# Fitting a Minibinder to the Helical Face of a DUF3806 Domain

The surface we set our eyes on here was mostly helical, a patch of small and hydrophobic side chains among polar ones, with several acidic residues along one side and a tryptophan on a neighbouring loop. It belonged to a DUF3806 domain-containing protein from Pirellulaceae, and a 92-residue minibinder covered it with its first and second helices. Every structure and binding effect that follows was predicted by computation, and none was measured.

The target sequence: MEPVDIRRDTETYCNLMNAYLLAQVAELDATLQQNGIEDQGIRKSICAQFGMSMGQVFDMGWIGVSGERFHPLLMFSEKYLDDAATPIGEVGPLEGPTREDDFHAMAVEAVSTFYDDLQGDLARVPYGALDEEL

The starting binder: MTKKEKRGTIQIAAYQHNFATKRVKKVQYEHGELDFDEVFSDRDELQNLVVFLVGYGDELTDEELLGYFEEAERLFDEIMDLYYELVEEAAQ

Predicted starting complex, target first:
Amino acid sequence: MEPVDIRRDTETYCNLMNAYLLAQVAELDATLQQNGIEDQGIRKSICAQFGMSMGQVFDMGWIGVSGERFHPLLMFSEKYLDDAATPIGEVGPLEGPTREDDFHAMAVEAVSTFYDDLQGDLARVPYGALDEEL
Amino acid sequence: MTKKEKRGTIQIAAYQHNFATKRVKKVQYEHGELDFDEVFSDRDELQNLVVFLVGYGDELTDEELLGYFEEAERLFDEIMDLYYELVEEAAQ
Repeated sequence: MEPVDIRRDTETYCNLMNAYLLAQVAELDATLQQNGIEDQGIRKSICAQFGMSMGQVFDMGWIGVSGERFHPLLMFSEKYLDDAATPIGEVGPLEGPTREDDFHAMAVEAVSTFYDDLQGDLARVPYGALDEEL
Repeated sequence: MTKKEKRGTIQIAAYQHNFATKRVKKVQYEHGELDFDEVFSDRDELQNLVVFLVGYGDELTDEELLGYFEEAERLFDEIMDLYYELVEEAAQ
């Protein structure tokens, strides 16, 4: 069985992390609006609180299962894992976290980016689109 | 203060919260038997302040925002003091 390759490039991973956090803010904002939360201050606060809390899970958290502790790791792949029979090694290389990841703090910056820089407009978030210039 | 300067000030508080949280959580992971109630209470208060500033900071005067930031810095310093006490206790 072939191992999966994991890249540990700080700049590449930080760019991906920030893009993920921005998508998370945009999706949560849309969800809150769909559920009648009209106050932008409330939506910003919820996005920040959720983002900071989930960021702590990735940065320094653990999950206990049957007396063992596991650290969740978020990784990014250019390829879909689109066939249940496809070995995981064929999706590689993966972009993996580095020691300097700050999901927690960068979640706050993502809220500011979405609401201030992108004017709270989901259509301006490069979510689900290819950005070949990065 | 410009909008960019307010945003930067809020981000400093978020980084302070992250810096302290990472350190406290590492001690908790290694020494879960210690008492973290006080430090996590202050940590949660700082998080709530950061969240408030993100949600409503644009509605604050410069004086109000800087006053809340000073409170955030006070909370950060308190959390770090409690962290060093925990580190000393863990070393015993």

Each round made one or two mutations in the working design, meaning the best binder up to that point, and compared the variant with it.

## The middle of the interface

Round one put methionine in place of Gln11, and the prediction flagged it as possibly neutral for affinity. From the binder's first helix, glutamine had hydrogen-bonded to the target backbone at Ala105 and Glu109. Methionine gave up those bonds, stayed against the target's Glu109 and reached its Val108. Added packing may have paid for the lost polar contacts. Gln11 stayed.

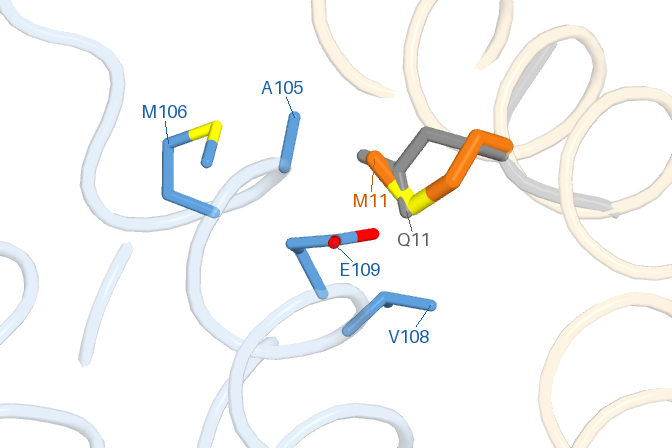
Methionine (orange) in place of binder Gln11 (gray), with target Ala105, Val108 and Glu109 in blue. Throughout, dashed lines are the polar contacts of just the one model drawn; the text goes by what most predictions agree on, which may be fewer bonds.

Round two combined alanine in place of Asn18 with alanine in place of Val54. As long as both were included, the binder was expected to outbind the working design. Ala18 lost a hydrogen bond to target Asp102 but still rested on His104 and Ala105. On the second helix, Val54 had leaned on target Ala48 and Val111, whereas alanine only grazed the surface. Smaller side chains may have eased the fit, though the contacts mostly showed losses and neither mutation could be credited alone. Both were carried forward.

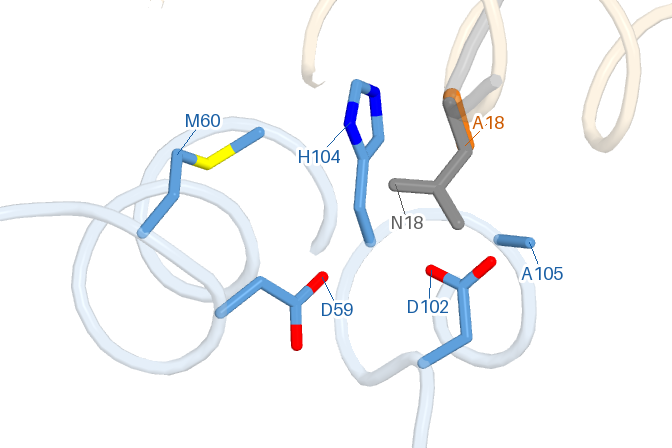
Alanine in place of binder Asn18, beside target Asp102, His104 and Ala105.

In round three, the variant with glutamate in place of Gly55 was predicted to bind far worse. This second-helix glycine had just brushed the target's Gly41, Lys44 and Ser45, and with glutamate the binder could not be placed reliably. There was probably no room for a long, charged side chain, so glycine remained.

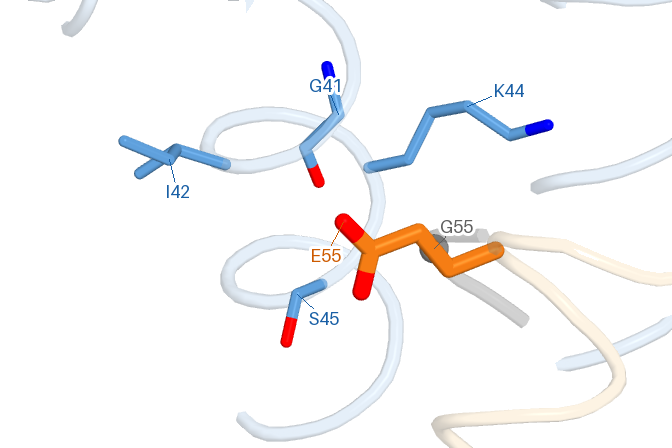
Glutamate in place of binder Gly55, near target Gly41, Lys44 and Ser45.

## Along the target's acidic helix

With tyrosine in place of Arg7, in round four, computed affinity moved downward. This first-helix arginine had formed salt bridges with target Glu109 and Asp117 and a hydrogen bond with Thr113. Tyrosine still touched the target's Ser112 and hydrogen-bonded to Asp116, but a neutral ring was apparently a poor substitute for a positive charge among so many carboxylates. Arg7 was kept.

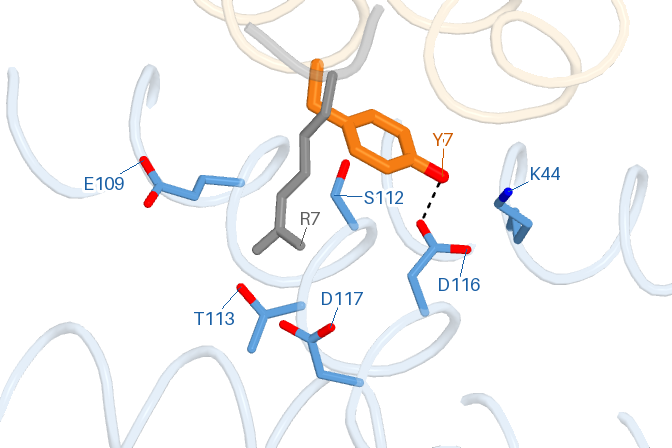
Tyrosine in place of binder Arg7, with target Glu109, Ser112, Asp116 and Asp117.

Round five put leucine in place of Ala14, and predicted engagement with the target faded sharply. Two turns along from binder Arg7, the alanine's methyl group had sat directly on target Val108. The leucine variant had no dependable bound arrangement, which suggested that the helices ran too close here for a larger group. It was set aside.

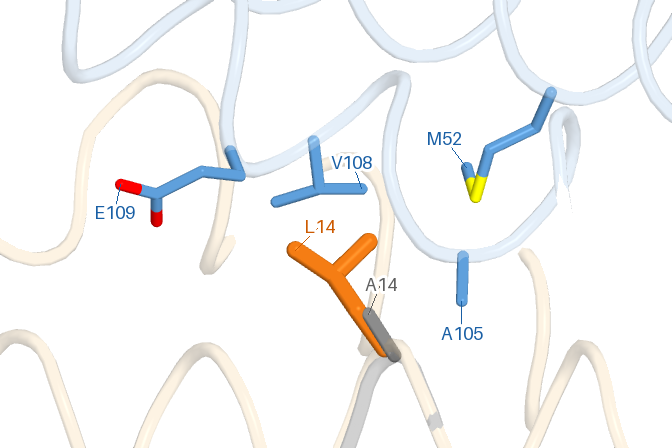
Leucine in place of binder Ala14, overlaid on the earlier design's pose, with target Met52, Ala105 and Val108.

## The rim and the binder's second helix

In round six the binder received alanine in place of Tyr29 and glycine in place of Asp58. What followed for modelled binding was a large impairment. Tyr29, late in the first helix, had lain against target Trp62 and Arg69. Asp58, on the second, had formed a salt bridge with target Lys44, although near the like charge of Asp116. Neither replacement held a steady contact, and binder Lys3 also lost its salt bridge to target Asp116. The blame could not be divided, and both mutations were dropped.

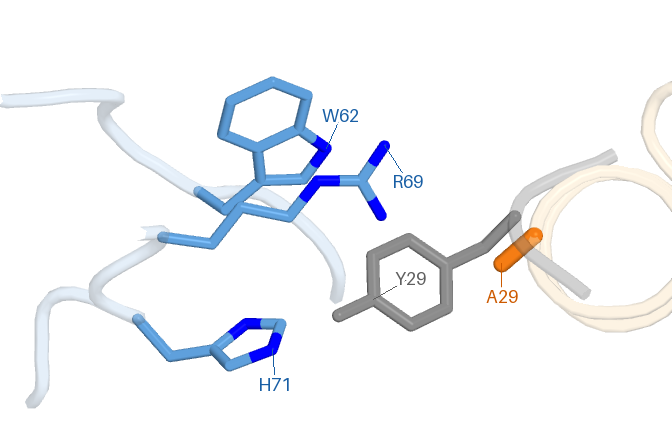
Alanine in place of binder Tyr29, facing target Trp62, Arg69 and His71.

Round seven tried alanine in place of Val51, which was flagged as a predicted affinity gain. This second-helix position kept its backbone hydrogen bond to target Ser45 and its packing against Gln49, but no longer pressed on Ser45. Elsewhere, binder Gln47 gained a hydrogen bond to the target backbone at Gln49, and the backbone of binder Tyr29 gained one to target Arg69. Trimming the branched valine perhaps let the helix seat better. Ala51 joined the working design.

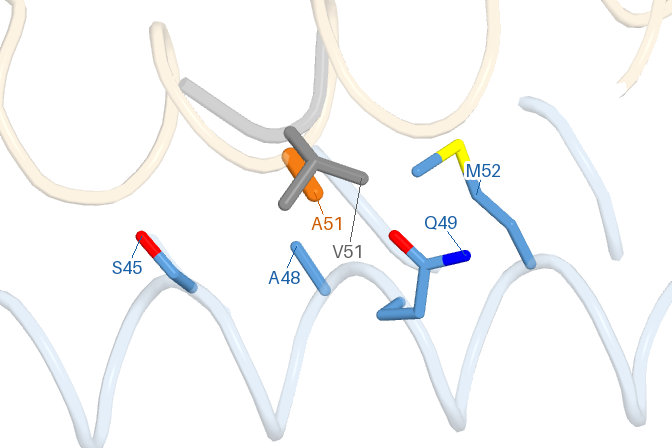
Alanine in place of binder Val51, with target Ser45, Ala48 and Gln49.

Round eight paired isoleucine in place of Thr21 with phenylalanine in place of Tyr56. While it carried both, the binder was expected to fall far short of the working design. Thr21, on the first helix, had touched target Gln56 and His104, while Tyr56, on the second, had covered target Gly41 and hydrogen-bonded to the backbone of Ile42. Each mutation removed a hydroxyl, but no trustworthy complex emerged to show which mattered. Neither was kept.

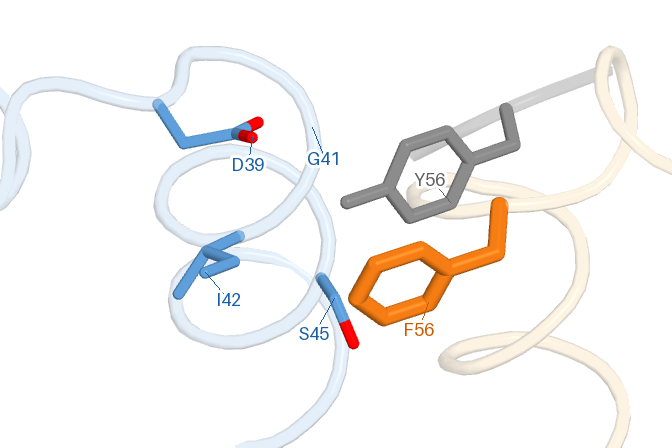
Phenylalanine in place of binder Tyr56, near target Gly41 and Ile42.

The round nine variant, with tryptophan in place of Val50, was computed to bind far worse. Valine had met the target's Met52 in the middle of the interface, and with tryptophan the binder found no convincing position. The bulky indole probably overfilled this hydrophobic spot, and the mutation was discarded.

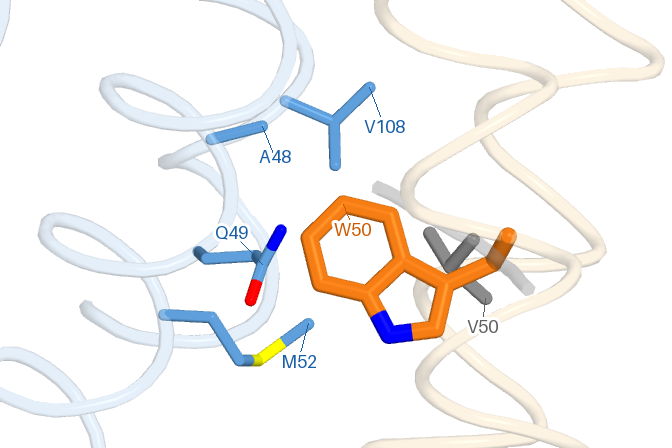
Tryptophan in place of binder Val50, among target Ala48, Met52 and Val108.

## Polar contacts around the centre

Under round ten's mutations, lysine in place of Arg7 and arginine in place of Tyr56, predicted affinity declined. Lysine hydrogen-bonded to target Ser112 but lost the salt bridges to Glu109 and Asp117, perhaps lacking arginine's reach and broad charged tip. The binder's new Arg56 stayed on target Gly41 and exchanged the Ile42 backbone bond for a salt bridge with Asp39. Either mutation could have been responsible, and both were left behind.

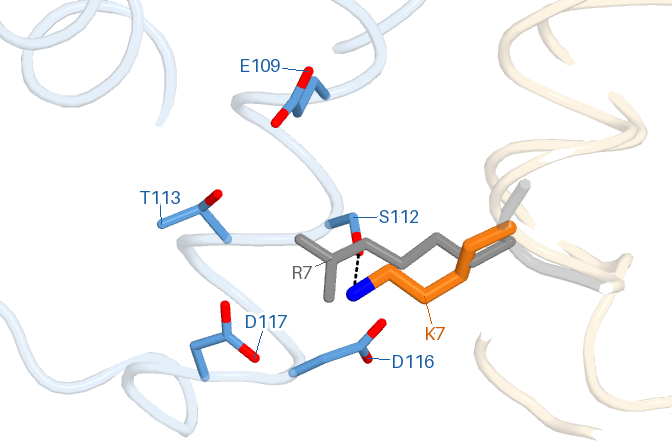
Lysine in place of binder Arg7, with target Glu109, Ser112 and Asp117.

Round eleven gave the binder leucine in place of Lys22 and serine in place of Gln47. The predicted consequence for binding was severe impairment. Lys22, on the first helix, had rested on target Met60. Gln47, on the second, had hydrogen-bonded to target Ser53, Gln56 and the backbone of Gln49. Serine seemed too short to span that network, but the variant's placement was uncertain and the leucine may also have contributed. The working design stood.

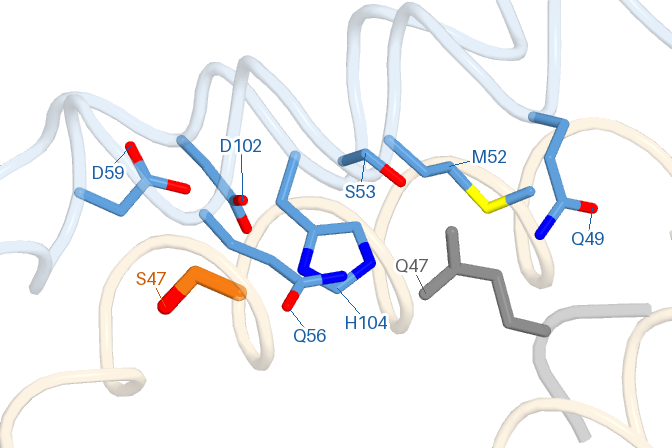
Serine in place of binder Gln47, overlaid on the earlier design's pose, with target Gln49, Ser53 and Gln56.

In round twelve the binder took serine in place of Ala18, with no net effect on computed binding. Serine restored the hydrogen bond to target Asp102 that asparagine had once made, and it kept contact with His104 while losing Ala105. The trade appeared to be even, so alanine remained.

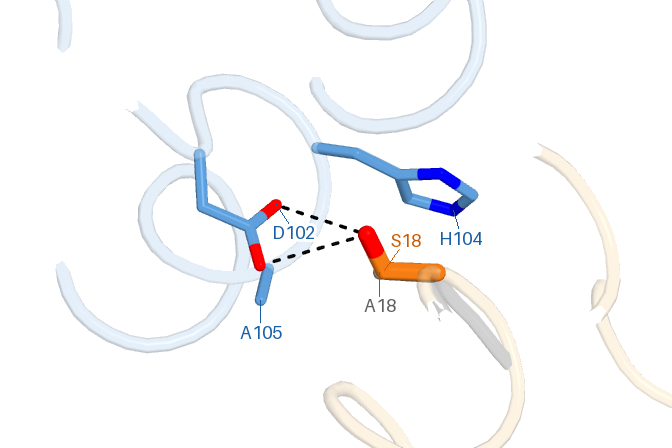
Serine in place of binder Ala18, beside target Asp102, His104 and Ala105.

## Near the target's Gly41 and Ser45

Round thirteen put valine in place of Phe52, and the prediction flagged a possible affinity loss. Both side chains only skimmed target Ser45, so the contacts did not explain the result. The ring may have supported the binder's own fold, or valine may have suited the second helix less well. Phe52 stayed.

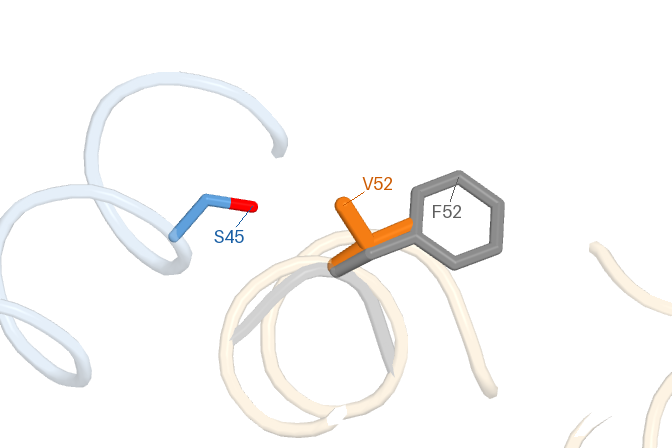
Valine in place of binder Phe52, next to target Ser45.

Round fourteen tested phenylalanine in place of Tyr56 by itself. With that mutation included, the binder was expected to underperform the working design by a wide margin. Removing only the hydroxyl that had bonded to the target's Ile42 backbone left no reliable docking, so this mutation could have accounted for round eight. Arginine here, which found another polar partner, had come with a milder loss, suggesting that the site favored a polar tip. Tyrosine was retained.

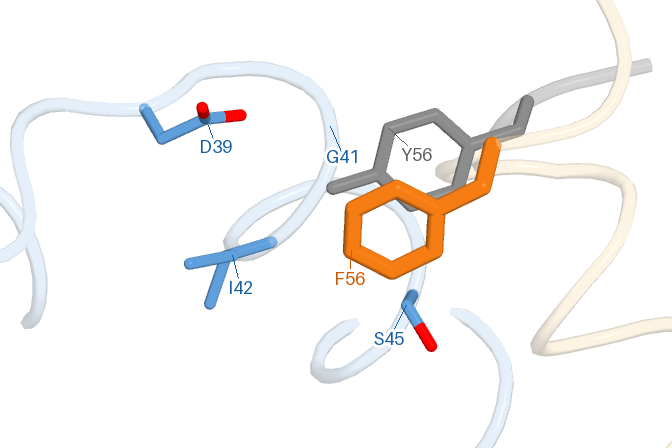
Phenylalanine in place of binder Tyr56, with target Asp39, Gly41, Ile42 and Ser45.

## Along the binder's first helix

In round fifteen, the variant with arginine in place of Lys25 was predicted to bind about as well. Lysine had lain against Trp62 in the target's loop, and arginine lay against nearby Met60 instead. One long, positive side chain seemed as serviceable as the other, and Lys25 stayed.

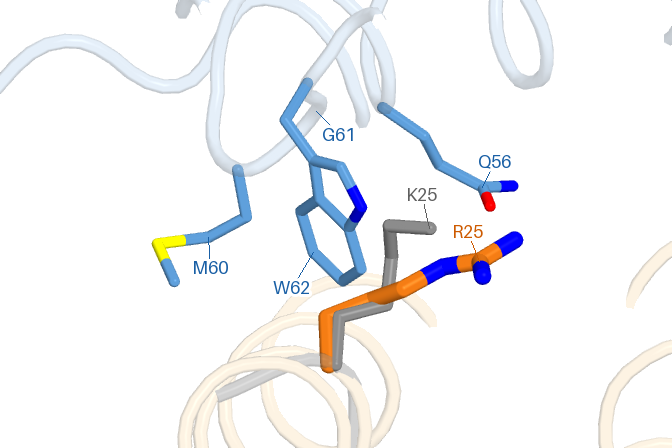
Arginine in place of binder Lys25, by target Met60 and Trp62.

With lysine in place of Gln11, in round sixteen, modelled affinity went down. A positive charge near target Glu109 might have looked attractive, but lysine hardly reached it and lost glutamine's hydrogen bonds to the target backbone. Methionine had offered packing in exchange for those bonds, whereas lysine apparently offered little. Glutamine held its place.

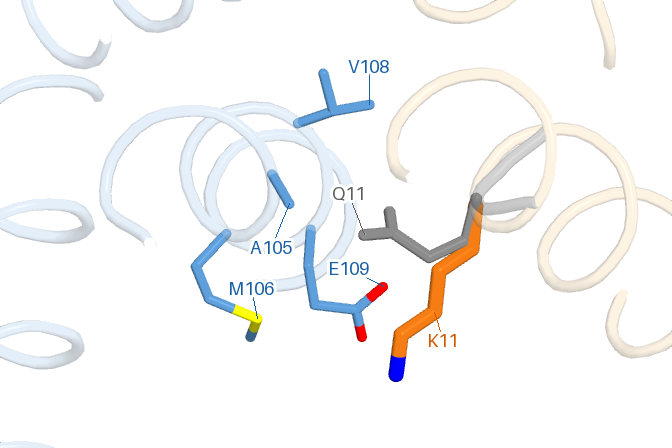
Lysine in place of binder Gln11, with target Ala105, Val108 and Glu109.

## From the hydrophobic centre to the loop

Round seventeen put isoleucine in place of Val50, and predicted engagement with the target intensified. Isoleucine kept the contact with target Met52 and also reached Val108, bridging two target helices, while binder Gln11 regained its packing against target Glu109. One extra carbon seemed to fill a space that tryptophan had overwhelmed. Ile50 entered the working design.

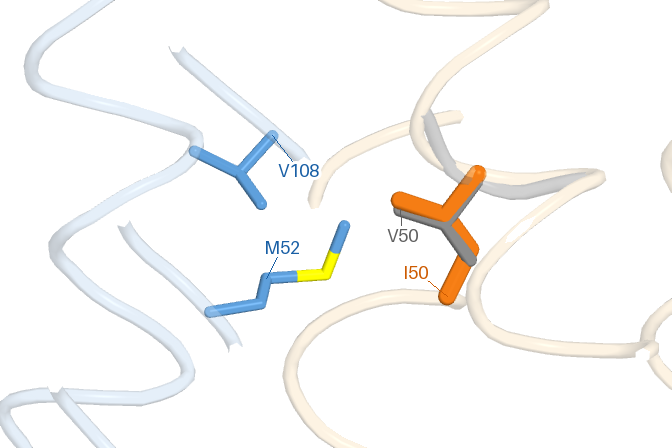
Isoleucine in place of binder Val50, with target Met52 and Val108.

Round eighteen changed the binder by putting serine in place of Arg43, and predicted binding came out about the same. The second-helix arginine had hydrogen-bonded to target Gln56, while serine made no lasting contact. That bond was apparently worth little, perhaps because binder Gln47 already engaged the same residue. Arg43 was left as it was.

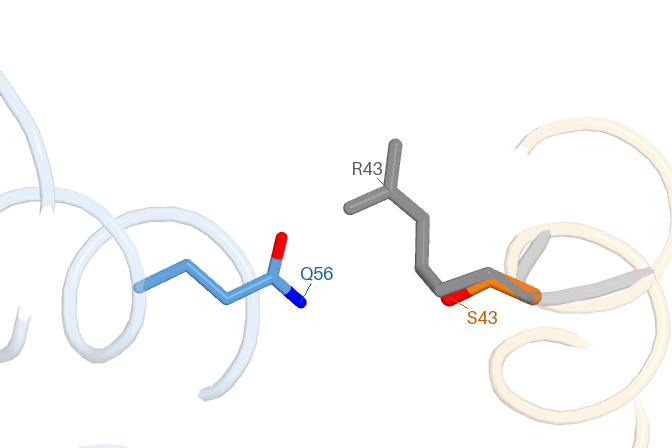
Serine in place of binder Arg43, near target Gln56.

Round nineteen tried serine in place of Tyr29, which drew a flag for a predicted affinity loss. Serine preserved the backbone hydrogen bond to target Arg69 and still touched Trp62, but it no longer packed against Arg69. The broad aromatic ring probably supplied a surface that a small residue could not, consistent with round six. Tyr29 was kept.

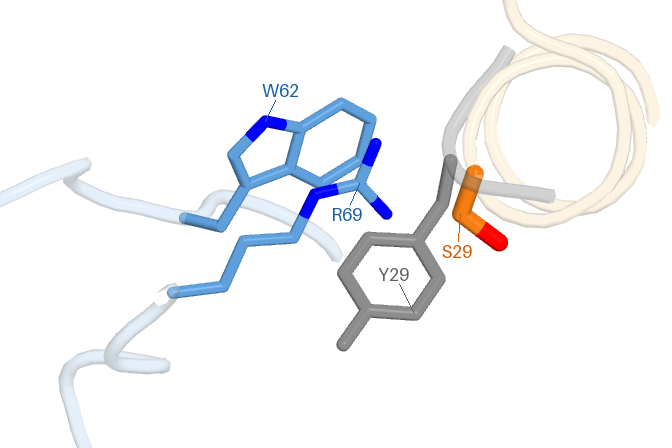
Serine in place of binder Tyr29, facing target Trp62 and Arg69.

## The whole interface

The best design in the series was the one from round seventeen, with alanine in place of Asn18, Val51 and Val54, and isoleucine in place of Val50. It was predicted to bind far better than the starting binder, and its interface was modelled with confidence.

Its sequence: MTKKEKRGTIQIAAYQHAFATKRVKKVQYEHGELDFDEVFSDRDELQNLIAFLAGYGDELTDEELLGYFEEAERLFDEIMDLYYELVEEAAQ

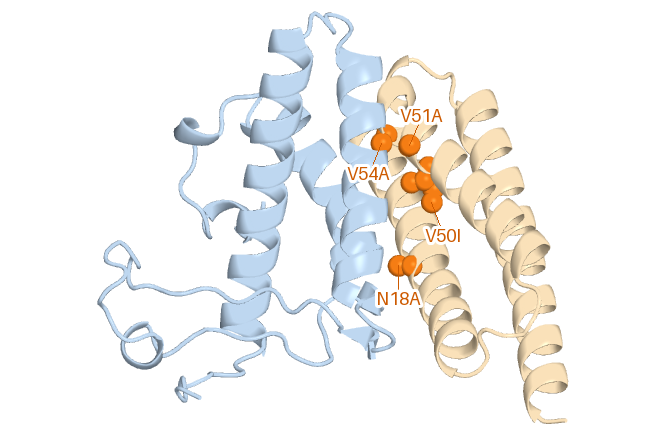
The whole final complex, with the target pale blue, the binder pale orange and the side chains that differ from the start as orange spheres.

So what did this target want? At the centre, the predictions favored a close fit, with a medium-sized hydrophobic residue at binder position 50 to reach target Met52 and Val108. Around it they favored small binder residues: Ala14, Ala51, Gly55 and, judged as a pair, Ala18 and Ala54, with serine also tolerated at 18.

Farther out, they favored binder Arg7 against the target's acidic helix, binder Tyr56 with its hydroxyl on the target backbone, and the ring of binder Tyr29 against target Trp62 and Arg69. The hydrogen bonds of binder Gln47 looked worth preserving, although that residue was never tested alone. The binder had more freedom at 25 and 43, and at 11, which accepted either glutamine or methionine.

The predictions argued against bulk at binder positions 14 and 55, a large ring at 50, lysine at 11 and valine at 52. They also argued strongly against phenylalanine at 56, where the side chain appeared to need its polar tip.